Researcher: The target is a P-II family nitrogen regulator from Eubacteriales: MQLLVIVLNKVEKLDSLLEKLMEKGIGGATILSSTGMARELAKHIEDYPIFGSIRFLINPDRKESKTIFMVLKDEQVDLVKKVVREVVGDLSQPDTAIMFTLPVLSAEGVGF

The starting binder is a nanobody, numbered sequentially along its chain: EVQLVESGGGLVQAGGSLRLSCVASGITIRSHLLAWYRQPPGNERDWVATILRGRTDYADSVKGRFTVSRDNAKNTLYLQMNSLEPEDTATYYCWDLQSNIWGQGTLVTVSS

Structure prediction before any mutation:
Amino acid sequence: MQLLVIVLNKVEKLDSLLEKLMEKGIGGATILSSTGMARELAKHIEDYPIFGSIRFLINPDRKESKTIFMVLKDEQVDLVKKVVREVVGDLSQPDTAIMFTLPVLSAEGVGF
Amino acid sequence: EVQLVESGGGLVQAGGSLRLSCVASGITIRSHLLAWYRQPPGNERDWVATILRGRTDYADSVKGRFTVSRDNAKNTLYLQMNSLEPEDTATYYCWDLQSNIWGQGTLVTVSS
Repeated sequence: MQLLVIVLNKVEKLDSLLEKLMEKGIGGATILSSTGMARELAKHIEDYPIFGSIRFLINPDRKESKTIFMVLKDEQVDLVKKVVREVVGDLSQPDTAIMFTLPVLSAEGVGF
Repeated sequence: EVQLVESGGGLVQAGGSLRLSCVASGITIRSHLLAWYRQPPGNERDWVATILRGRTDYADSVKGRFTVSRDNAKNTLYLQMNSLEPEDTATYYCWDLQSNIWGQGTLVTVSS
């Protein structure tokens, strides 16, 4: 078992990615919204006056990304990576996506 | 524990209609990505329909005849099947992408 982590910066591709995974019956996915450091610091700007000068780093054009966690059988990993490349395009390009895997020793609450 | 329970299958003549239900427990279907699959006798499971954030998508073989919907208050996914053909004979399954849990299935038989 592996955990595939997809940090999707091309968030407009999320629905296309999910649709292809659902058509292939590849499940066990959790999707999180993620934000940059500036948004996290903004939550504390009132609590820490020293952060007042960073208020201009909070900017309406800052990107959000979606992080997808998938617990996969080893034989599924390459298939899912292929689907990601088909939907997102060339991952070597900036602001597309990154993927990496971690070993999973055990998993509960997910069907296999 | 996540469970999906299909019902509403049965014997119907060609040209007829059936409505399948999938009752979920252990999840809230509003926040989950759900699909219908079918397995014809002696064949592999085939994707039928997906509901994704209020968007719906269908396999070409059922488009225009089948409608997927959900009732969040009843935690239930539906498949309305109209203009049934003998080729629609299969066991129908609902599936949750996030938990990767399948229902037990409900048999639909379409006689000519």

Modeller: All structures and binding effects here are computed predictions, not measurements.

Researcher: What does glycine do in place of Arg53, a CDR2 residue that forms a salt bridge with the target's Asp15?

Modeller: The candidate is expected to be a much weaker binder, with no reliable pose. Glycine removes the charge pair and may also loosen the loop. The starting design remains the template for further mutations.

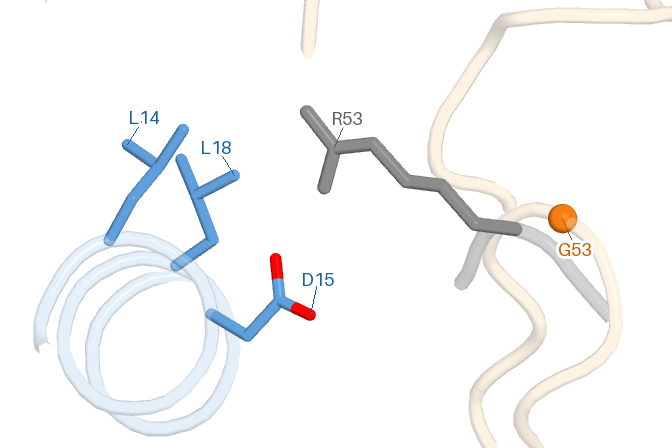
Glycine in place of Arg53, overlaid on the earlier pose near the target's Leu14, Asp15 and Leu18, with the old side chain gray, the new residue orange and target residues blue. Here and below, any dashes link polar atoms that lie close in one sampled model; the text counts only contacts that most of the models share.

Researcher: Take isoleucine in place of Leu34 in CDR1, with tyrosine in place of Leu97 in CDR3. Leu34 only grazes the target's Met22, while Leu97 rests against Met22 and Ala29 and has a backbone hydrogen bond with Gly28.

Modeller: Together they come out far behind in the prediction, and no convincing complex forms. Tyrosine's hydroxyl may be unwelcome on that nonpolar patch, but the mutations can't be separated.

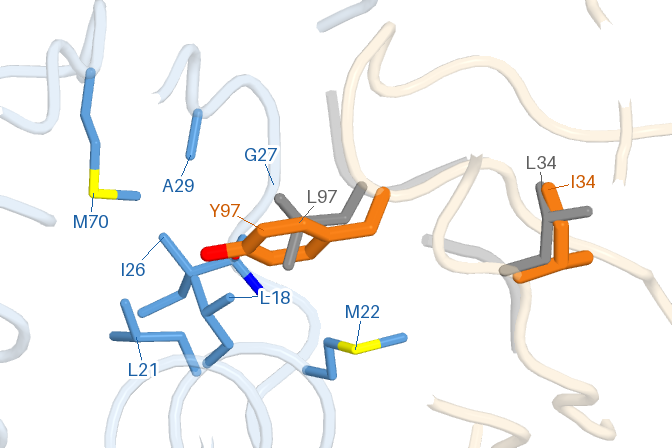
Tyr97 and Ile34, with target residues including Leu18, Met22 and Ala29.

Researcher: And isoleucine in place of both those leucines?

Modeller: That too is expected to hurt badly, leaving the pose uncertain. Branching next to the backbone might fit poorly at 97, though the shared Ile34 could also be responsible.

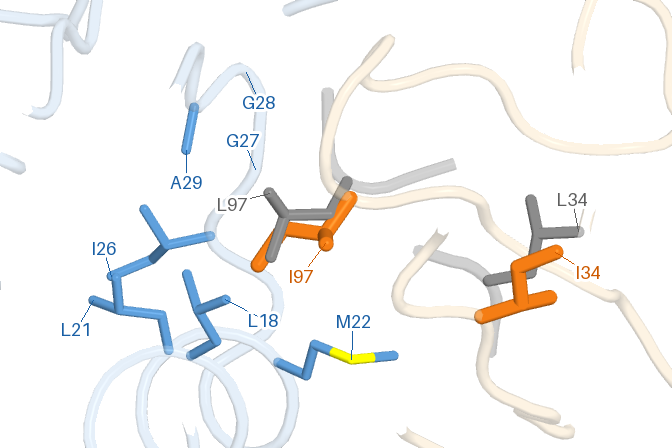
Ile97 and Ile34, with target residues including Met22, Gly28 and Ala29.

Researcher: Lysine in place of Arg53 keeps a positive charge opposite the target's Asp15. How does it fare?

Modeller: It is predicted to destabilize the complex greatly, and the binder finds no dependable position. Charge alone seems insufficient. Arginine's reach and flat, hydrogen-bonding tip may matter.

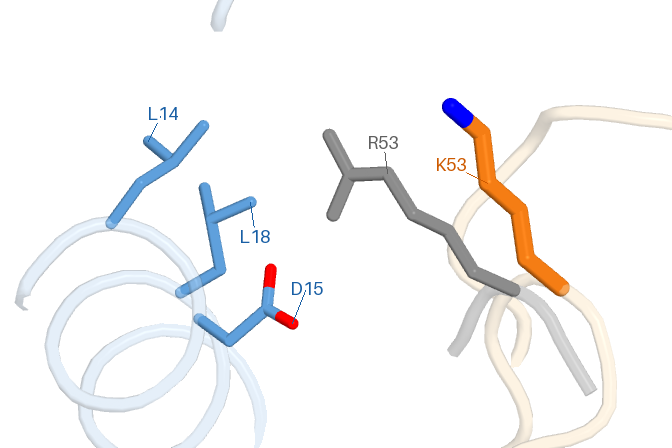
Lys53 overlaid on the earlier pose, near the target's Leu14, Asp15 and Leu18.

Researcher: What about tyrosine in place of Arg53, facing the same aspartate?

Modeller: A much weaker binder is expected, again without a trustworthy pose. A neutral ring cannot form the salt bridge, so the template keeps arginine.

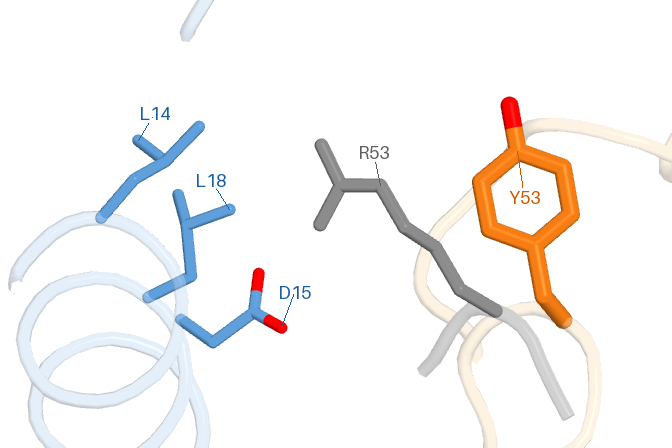
Tyr53 overlaid on the earlier pose, near the target's Leu14, Asp15 and Leu18.

Researcher: Consider methionine in place of Ile51 and lysine in place of Asp57, both in CDR2. Ile51 brushes the target's Met22, and Asp57 lies near its Glu19 and Glu23.

Modeller: This candidate comes out ahead in the prediction and becomes the template. Lys57 forms a salt bridge with Glu23, while Met51 makes no lasting contact. Turning repulsion into attraction is a plausible reason, although neither mutation appears alone.

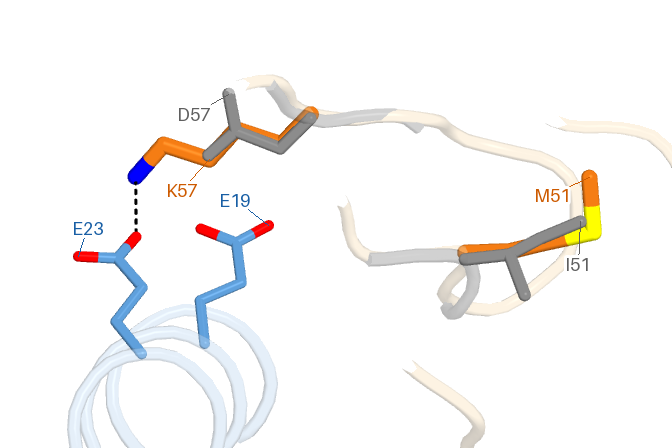
Lys57 and Met51, with the target's Glu19 and Glu23.

Researcher: Now threonine in place of Leu33 in CDR1, and phenylalanine in place of Trp95 in CDR3. Leu33 touches the target's Leu18 and Met22, and Trp95 covers Met22, Gly25, Ile26 and Gly27.

Modeller: The pair is expected to hurt severely. Thr33 scarcely reaches its partners, and Phe95 retains only Met22 and Gly27. Other binder residues pick up some packing, but Tyr37 loses hydrogen bonds to the backbone of the target's Glu23 and Gly25, as does Ser99 to Gly111. Shrinking both side chains probably lets the interface shift.

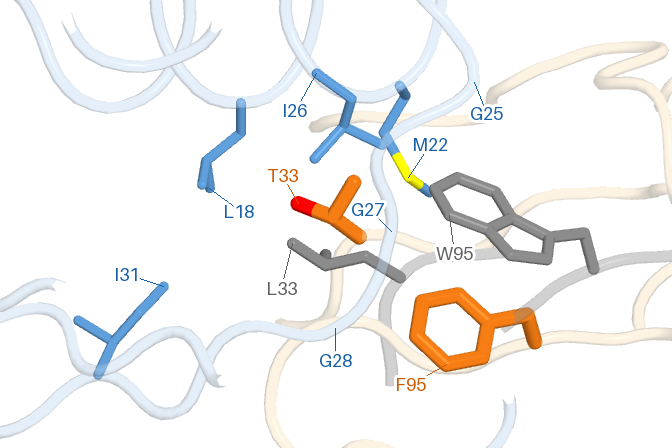
Phe95 and Thr33, with target residues including Leu18, Met22 and Gly27.

Researcher: How about isoleucine in place of Thr50, which sits in CDR2 against the target's Met22?

Modeller: That is expected to be a stronger binder, and it is carried forward. Ile50 touches both Met22 and Glu23, and the binder's Lys57 settles against Glu19. A fully nonpolar side chain likely suits the methionine better, outweighing a few lost contacts, including the salt bridge from the binder's Arg55 to Asp15.

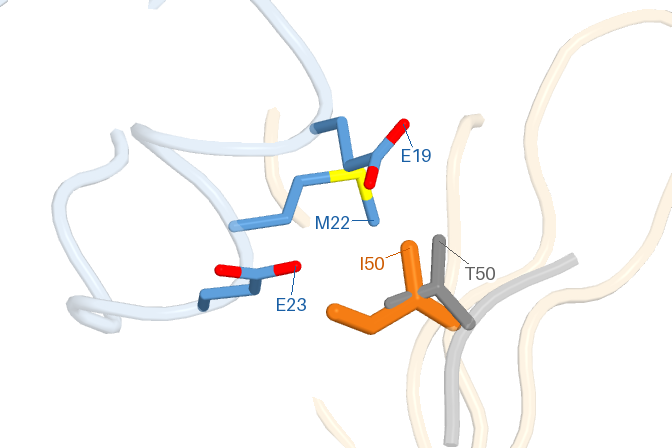
Ile50 with the target's Glu19, Met22 and Glu23.

Researcher: Suppose we put methionine in place of Ala35 in CDR1 and phenylalanine in place of Gln98 in CDR3. Ala35 just reaches the target's Met22, and Gln98 skims Gly28, Ala29 and Val110.

Modeller: They are predicted to destabilize the complex sharply, and no credible pose emerges. Either larger side chain might crowd the interface, but there are no contacts to settle which.

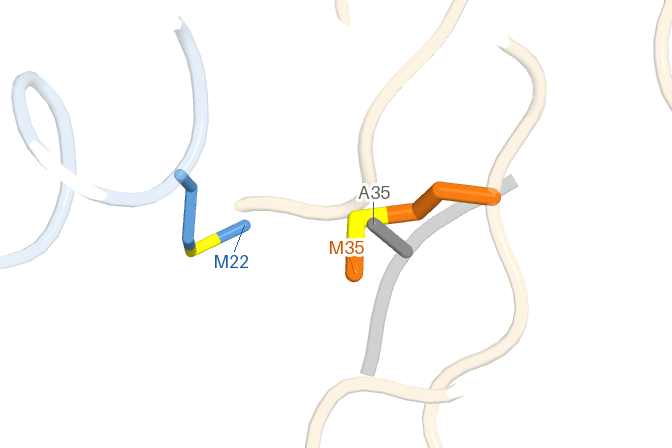
Methionine in place of Ala35, with the target's Met22.

Researcher: Ser99 in CDR3 makes a backbone hydrogen bond with the target's Gly111. What happens with glutamine in place of it?

Modeller: The candidate comes out behind in the prediction. That bond survives, and the binder's Leu52 even regains contact with Asp15, so the contacts don't explain the decline.

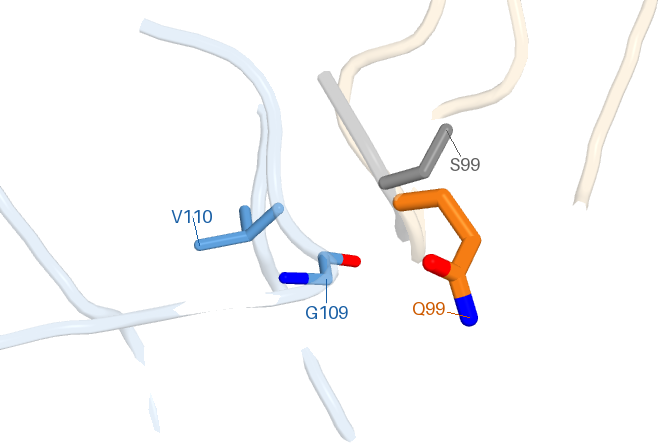
Gln99 with the target's Gly109 and Val110.

Researcher: What about phenylalanine in place of Leu97, where leucine touches the target's Met22 and Ala29?

Modeller: It is expected to help, and this candidate becomes the template. Phe97 keeps those contacts and the backbone bond with Gly28, and extends to Leu18, Leu21, Ile26 and Gly27. The ring appears to fill a hydrophobic hollow that leucine only partly occupies. Size alone therefore seems unlikely to explain the tyrosine result, though that candidate also differs elsewhere.

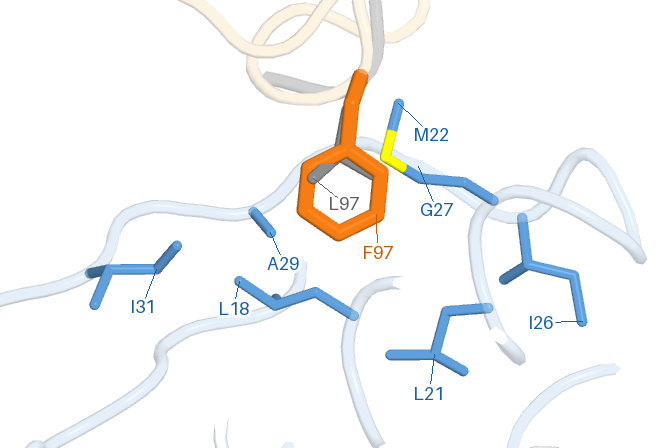
Phe97 with target residues including Leu18, Leu21, Met22, Ile26 and Ala29.

Researcher: Asn100 in CDR3 lies against the target's Gly27 and Gly111 and hydrogen-bonds to Gly111's backbone. What does glutamine do in place of it?

Modeller: The prediction puts it far behind. Gln100 touches Gly27, Gly28 and Phe112 but loses the hydrogen bond. The binder's Tyr37 also loses its bond to Glu23, and Phe97 slips off Leu21. The extra carbon probably misplaces the amide.

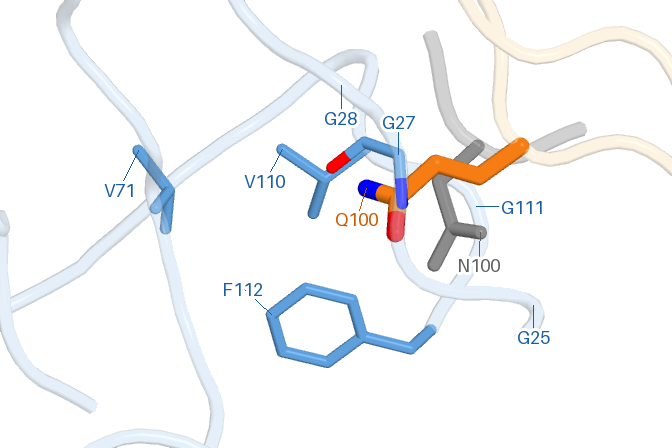
Gln100 with target residues including Gly27, Gly28, Gly111 and Phe112.

Researcher: And leucine in place of Asn100, against those same glycines?

Modeller: A far weaker binder is expected. Leu100 contacts the target's Gly27, Gly28, Gly111 and Phe112, but its side chain cannot hydrogen-bond, and the binder's Tyr37 and Phe97 suffer the same losses. Broader packing apparently cannot replace a well-placed polar bond.

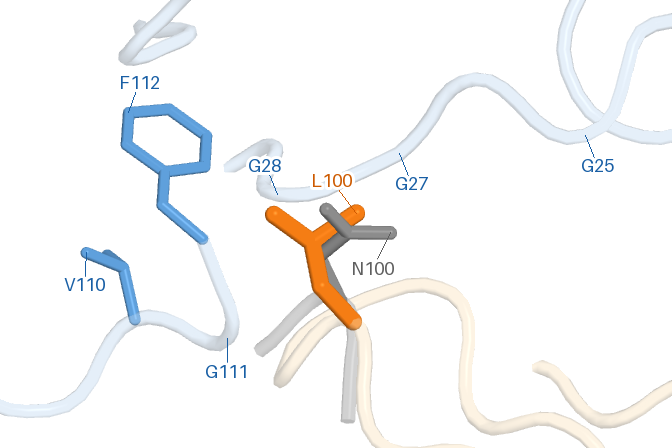
Leu100 with target residues including Gly27, Gly28, Gly111 and Phe112.

Researcher: Met51 makes only glancing contact with the target's Met22. What about tyrosine in place of it?

Modeller: Predicted binding is about the same, so the template stands. Tyr51 is equally remote, suggesting that this side chain contributes little to the interface.

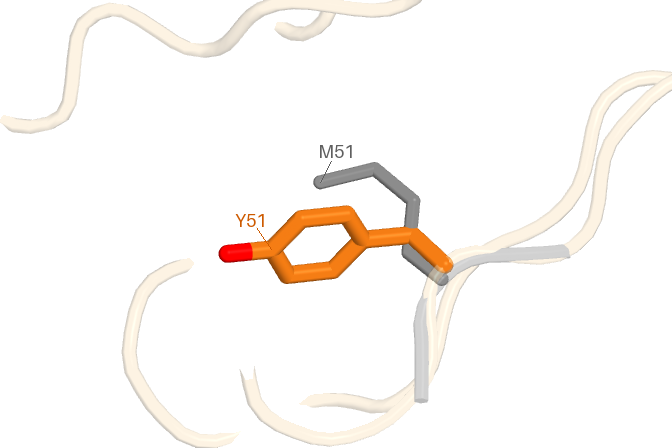
Tyr51, with no target residue close enough to be drawn.

Researcher: Take tryptophan in place of Leu52, which leans on the target's Leu18 and Glu19 from CDR2.

Modeller: It comes out level in the prediction and isn't kept. Trp52 adds contact with Met22 and a hydrogen bond to Asp15's backbone, but the binder's Arg55 loses its salt bridge with Glu19, and Ile50 shifts from Glu23 to Glu19. Gains and losses may cancel.

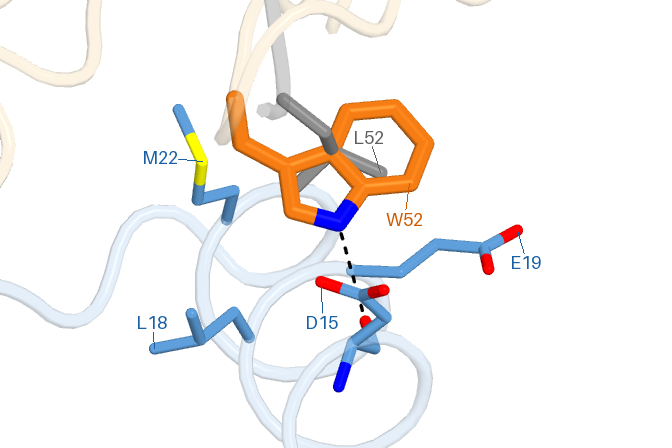
Trp52 with the target's Asp15, Leu18, Glu19 and Met22.

Researcher: What about leucine in place of Phe97, which fills the hollow beside the target's Met22, with aspartate in place of Asn100, which bonds to Gly111?

Modeller: This is predicted to destabilize the complex. Leu97 keeps only Met22 and the Gly28 bond. Asp100, lacking an amide to donate a hydrogen bond, touches only Gly27. The binder's Gln98 and Ser99 also lose backbone bonds with Ala29 and Gly111. Undoing Phe97 likely costs something, so aspartate's share is unclear.

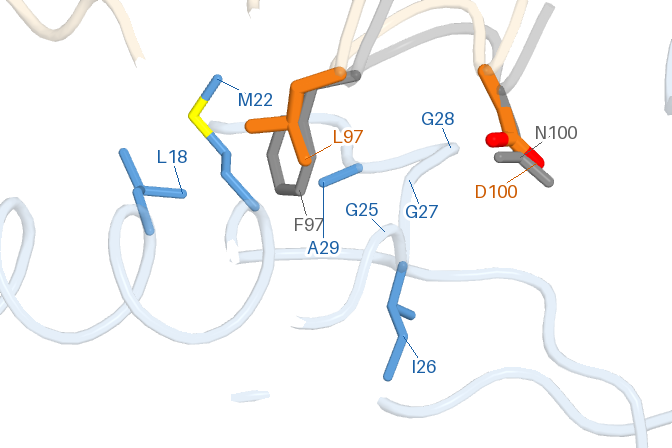
Leu97 and Asp100, with target residues including Met22, Gly27 and Ala29.

Researcher: Consider phenylalanine in place of Leu33, which touches the target's Leu18 and Met22, plus isoleucine in place of Leu34, which grazes Met22.

Modeller: Little change in binding is expected, and the template stays. Both residues keep their predecessors' contacts. Ile34 seems tolerable here, which points toward position 97 as the trouble in its earlier pairings.

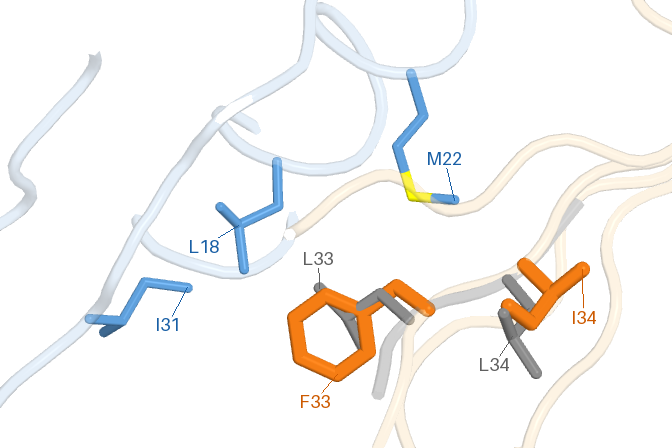
Phe33 and Ile34, with the target's Leu18, Met22 and Ile31.

Researcher: Arg55 in CDR2 has a salt bridge with the target's Glu19. What does isoleucine do in place of it?

Modeller: It is expected to neither help nor hurt, and isn't adopted. Ile55 has no consistent target contact. The bridge may be dispensable because the binder's Lys57 supplies positive charge nearby.

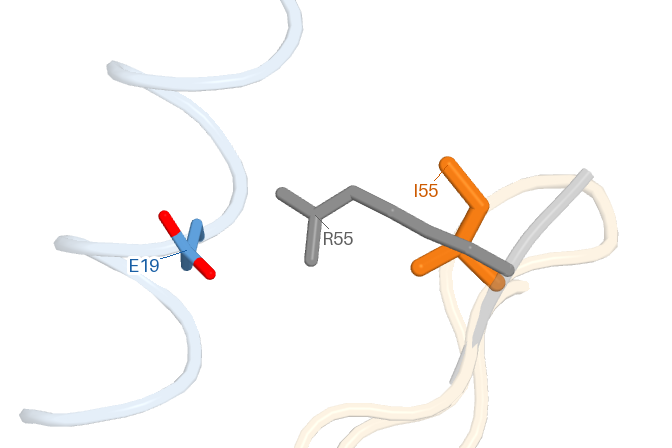
Ile55 with the target's Glu19.

Researcher: And isoleucine in place of Leu34, at the fringe of the target's Met22, with lysine in place of Leu52, which rests on Leu18 and Glu19?

Modeller: That candidate is expected to be a weaker binder. Ile34 still hardly reaches Met22. Lys52 forms a salt bridge with Glu19 but leaves Leu18, and the binder's Arg53 loses its bridge with Asp15. The new charge pair probably doesn't repay those losses, though lysine isn't isolated here.

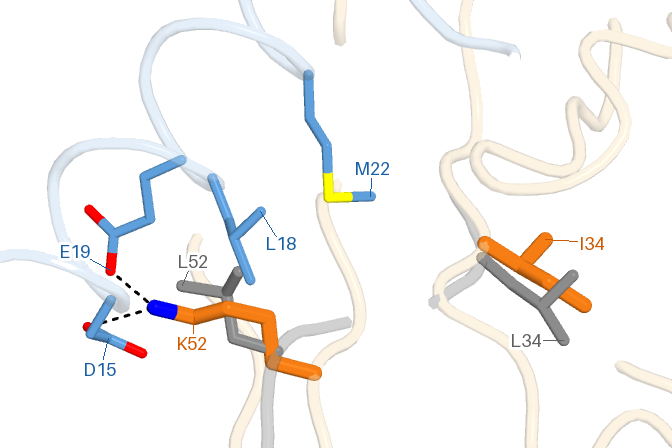
Lys52 and Ile34, with the target's Asp15, Leu18, Glu19 and Met22.

Researcher: Which design is best overall?

Modeller: The template carrying Ile50, Met51, Lys57 and Phe97. It comes out far ahead of the start in the prediction, with a confidently modelled interface: EVQLVESGGGLVQAGGSLRLSCVASGITIRSHLLAWYRQPPGNERDWVAIMLRGRTKYADSVKGRFTVSRDNAKNTLYLQMNSLEPEDTATYYCWDFQSNIWGQGTLVTVSS

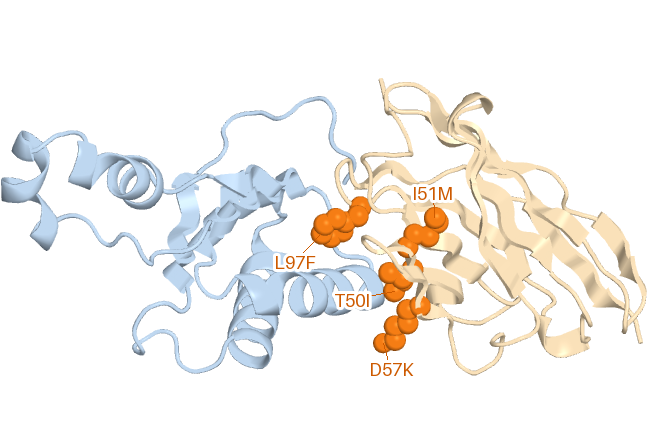
The whole final complex, with the target pale blue, the binder pale orange and the side chains that differ from the start as orange spheres.

Researcher: What does this target want from a binder?

Modeller: The predictions favor nonpolar cover around the target's Leu18 and Met22 and the adjoining loop. In the binder, that means phenylalanine at 97, isoleucine at 50, and probably tryptophan at 95, with sizeable hydrophobic residues at 33 and 52.

Along the target's acidic helix, they favor arginine specifically at binder position 53, opposite Asp15, and probably lysine at 57, opposite Glu19 and Glu23. Positions 51 and 55 look more forgiving.

They also favor preserving hydrogen bonds to the target's backbone, from framework Tyr37 and from CDR3 residues 97 to 100, with serine at 99 and asparagine at 100.

They argue against an acidic residue at 57, shrinking 33 and 95 together, enlarging 35 and 98 together, and gaining contacts at the expense of the bonds made by Arg53 or Asn100.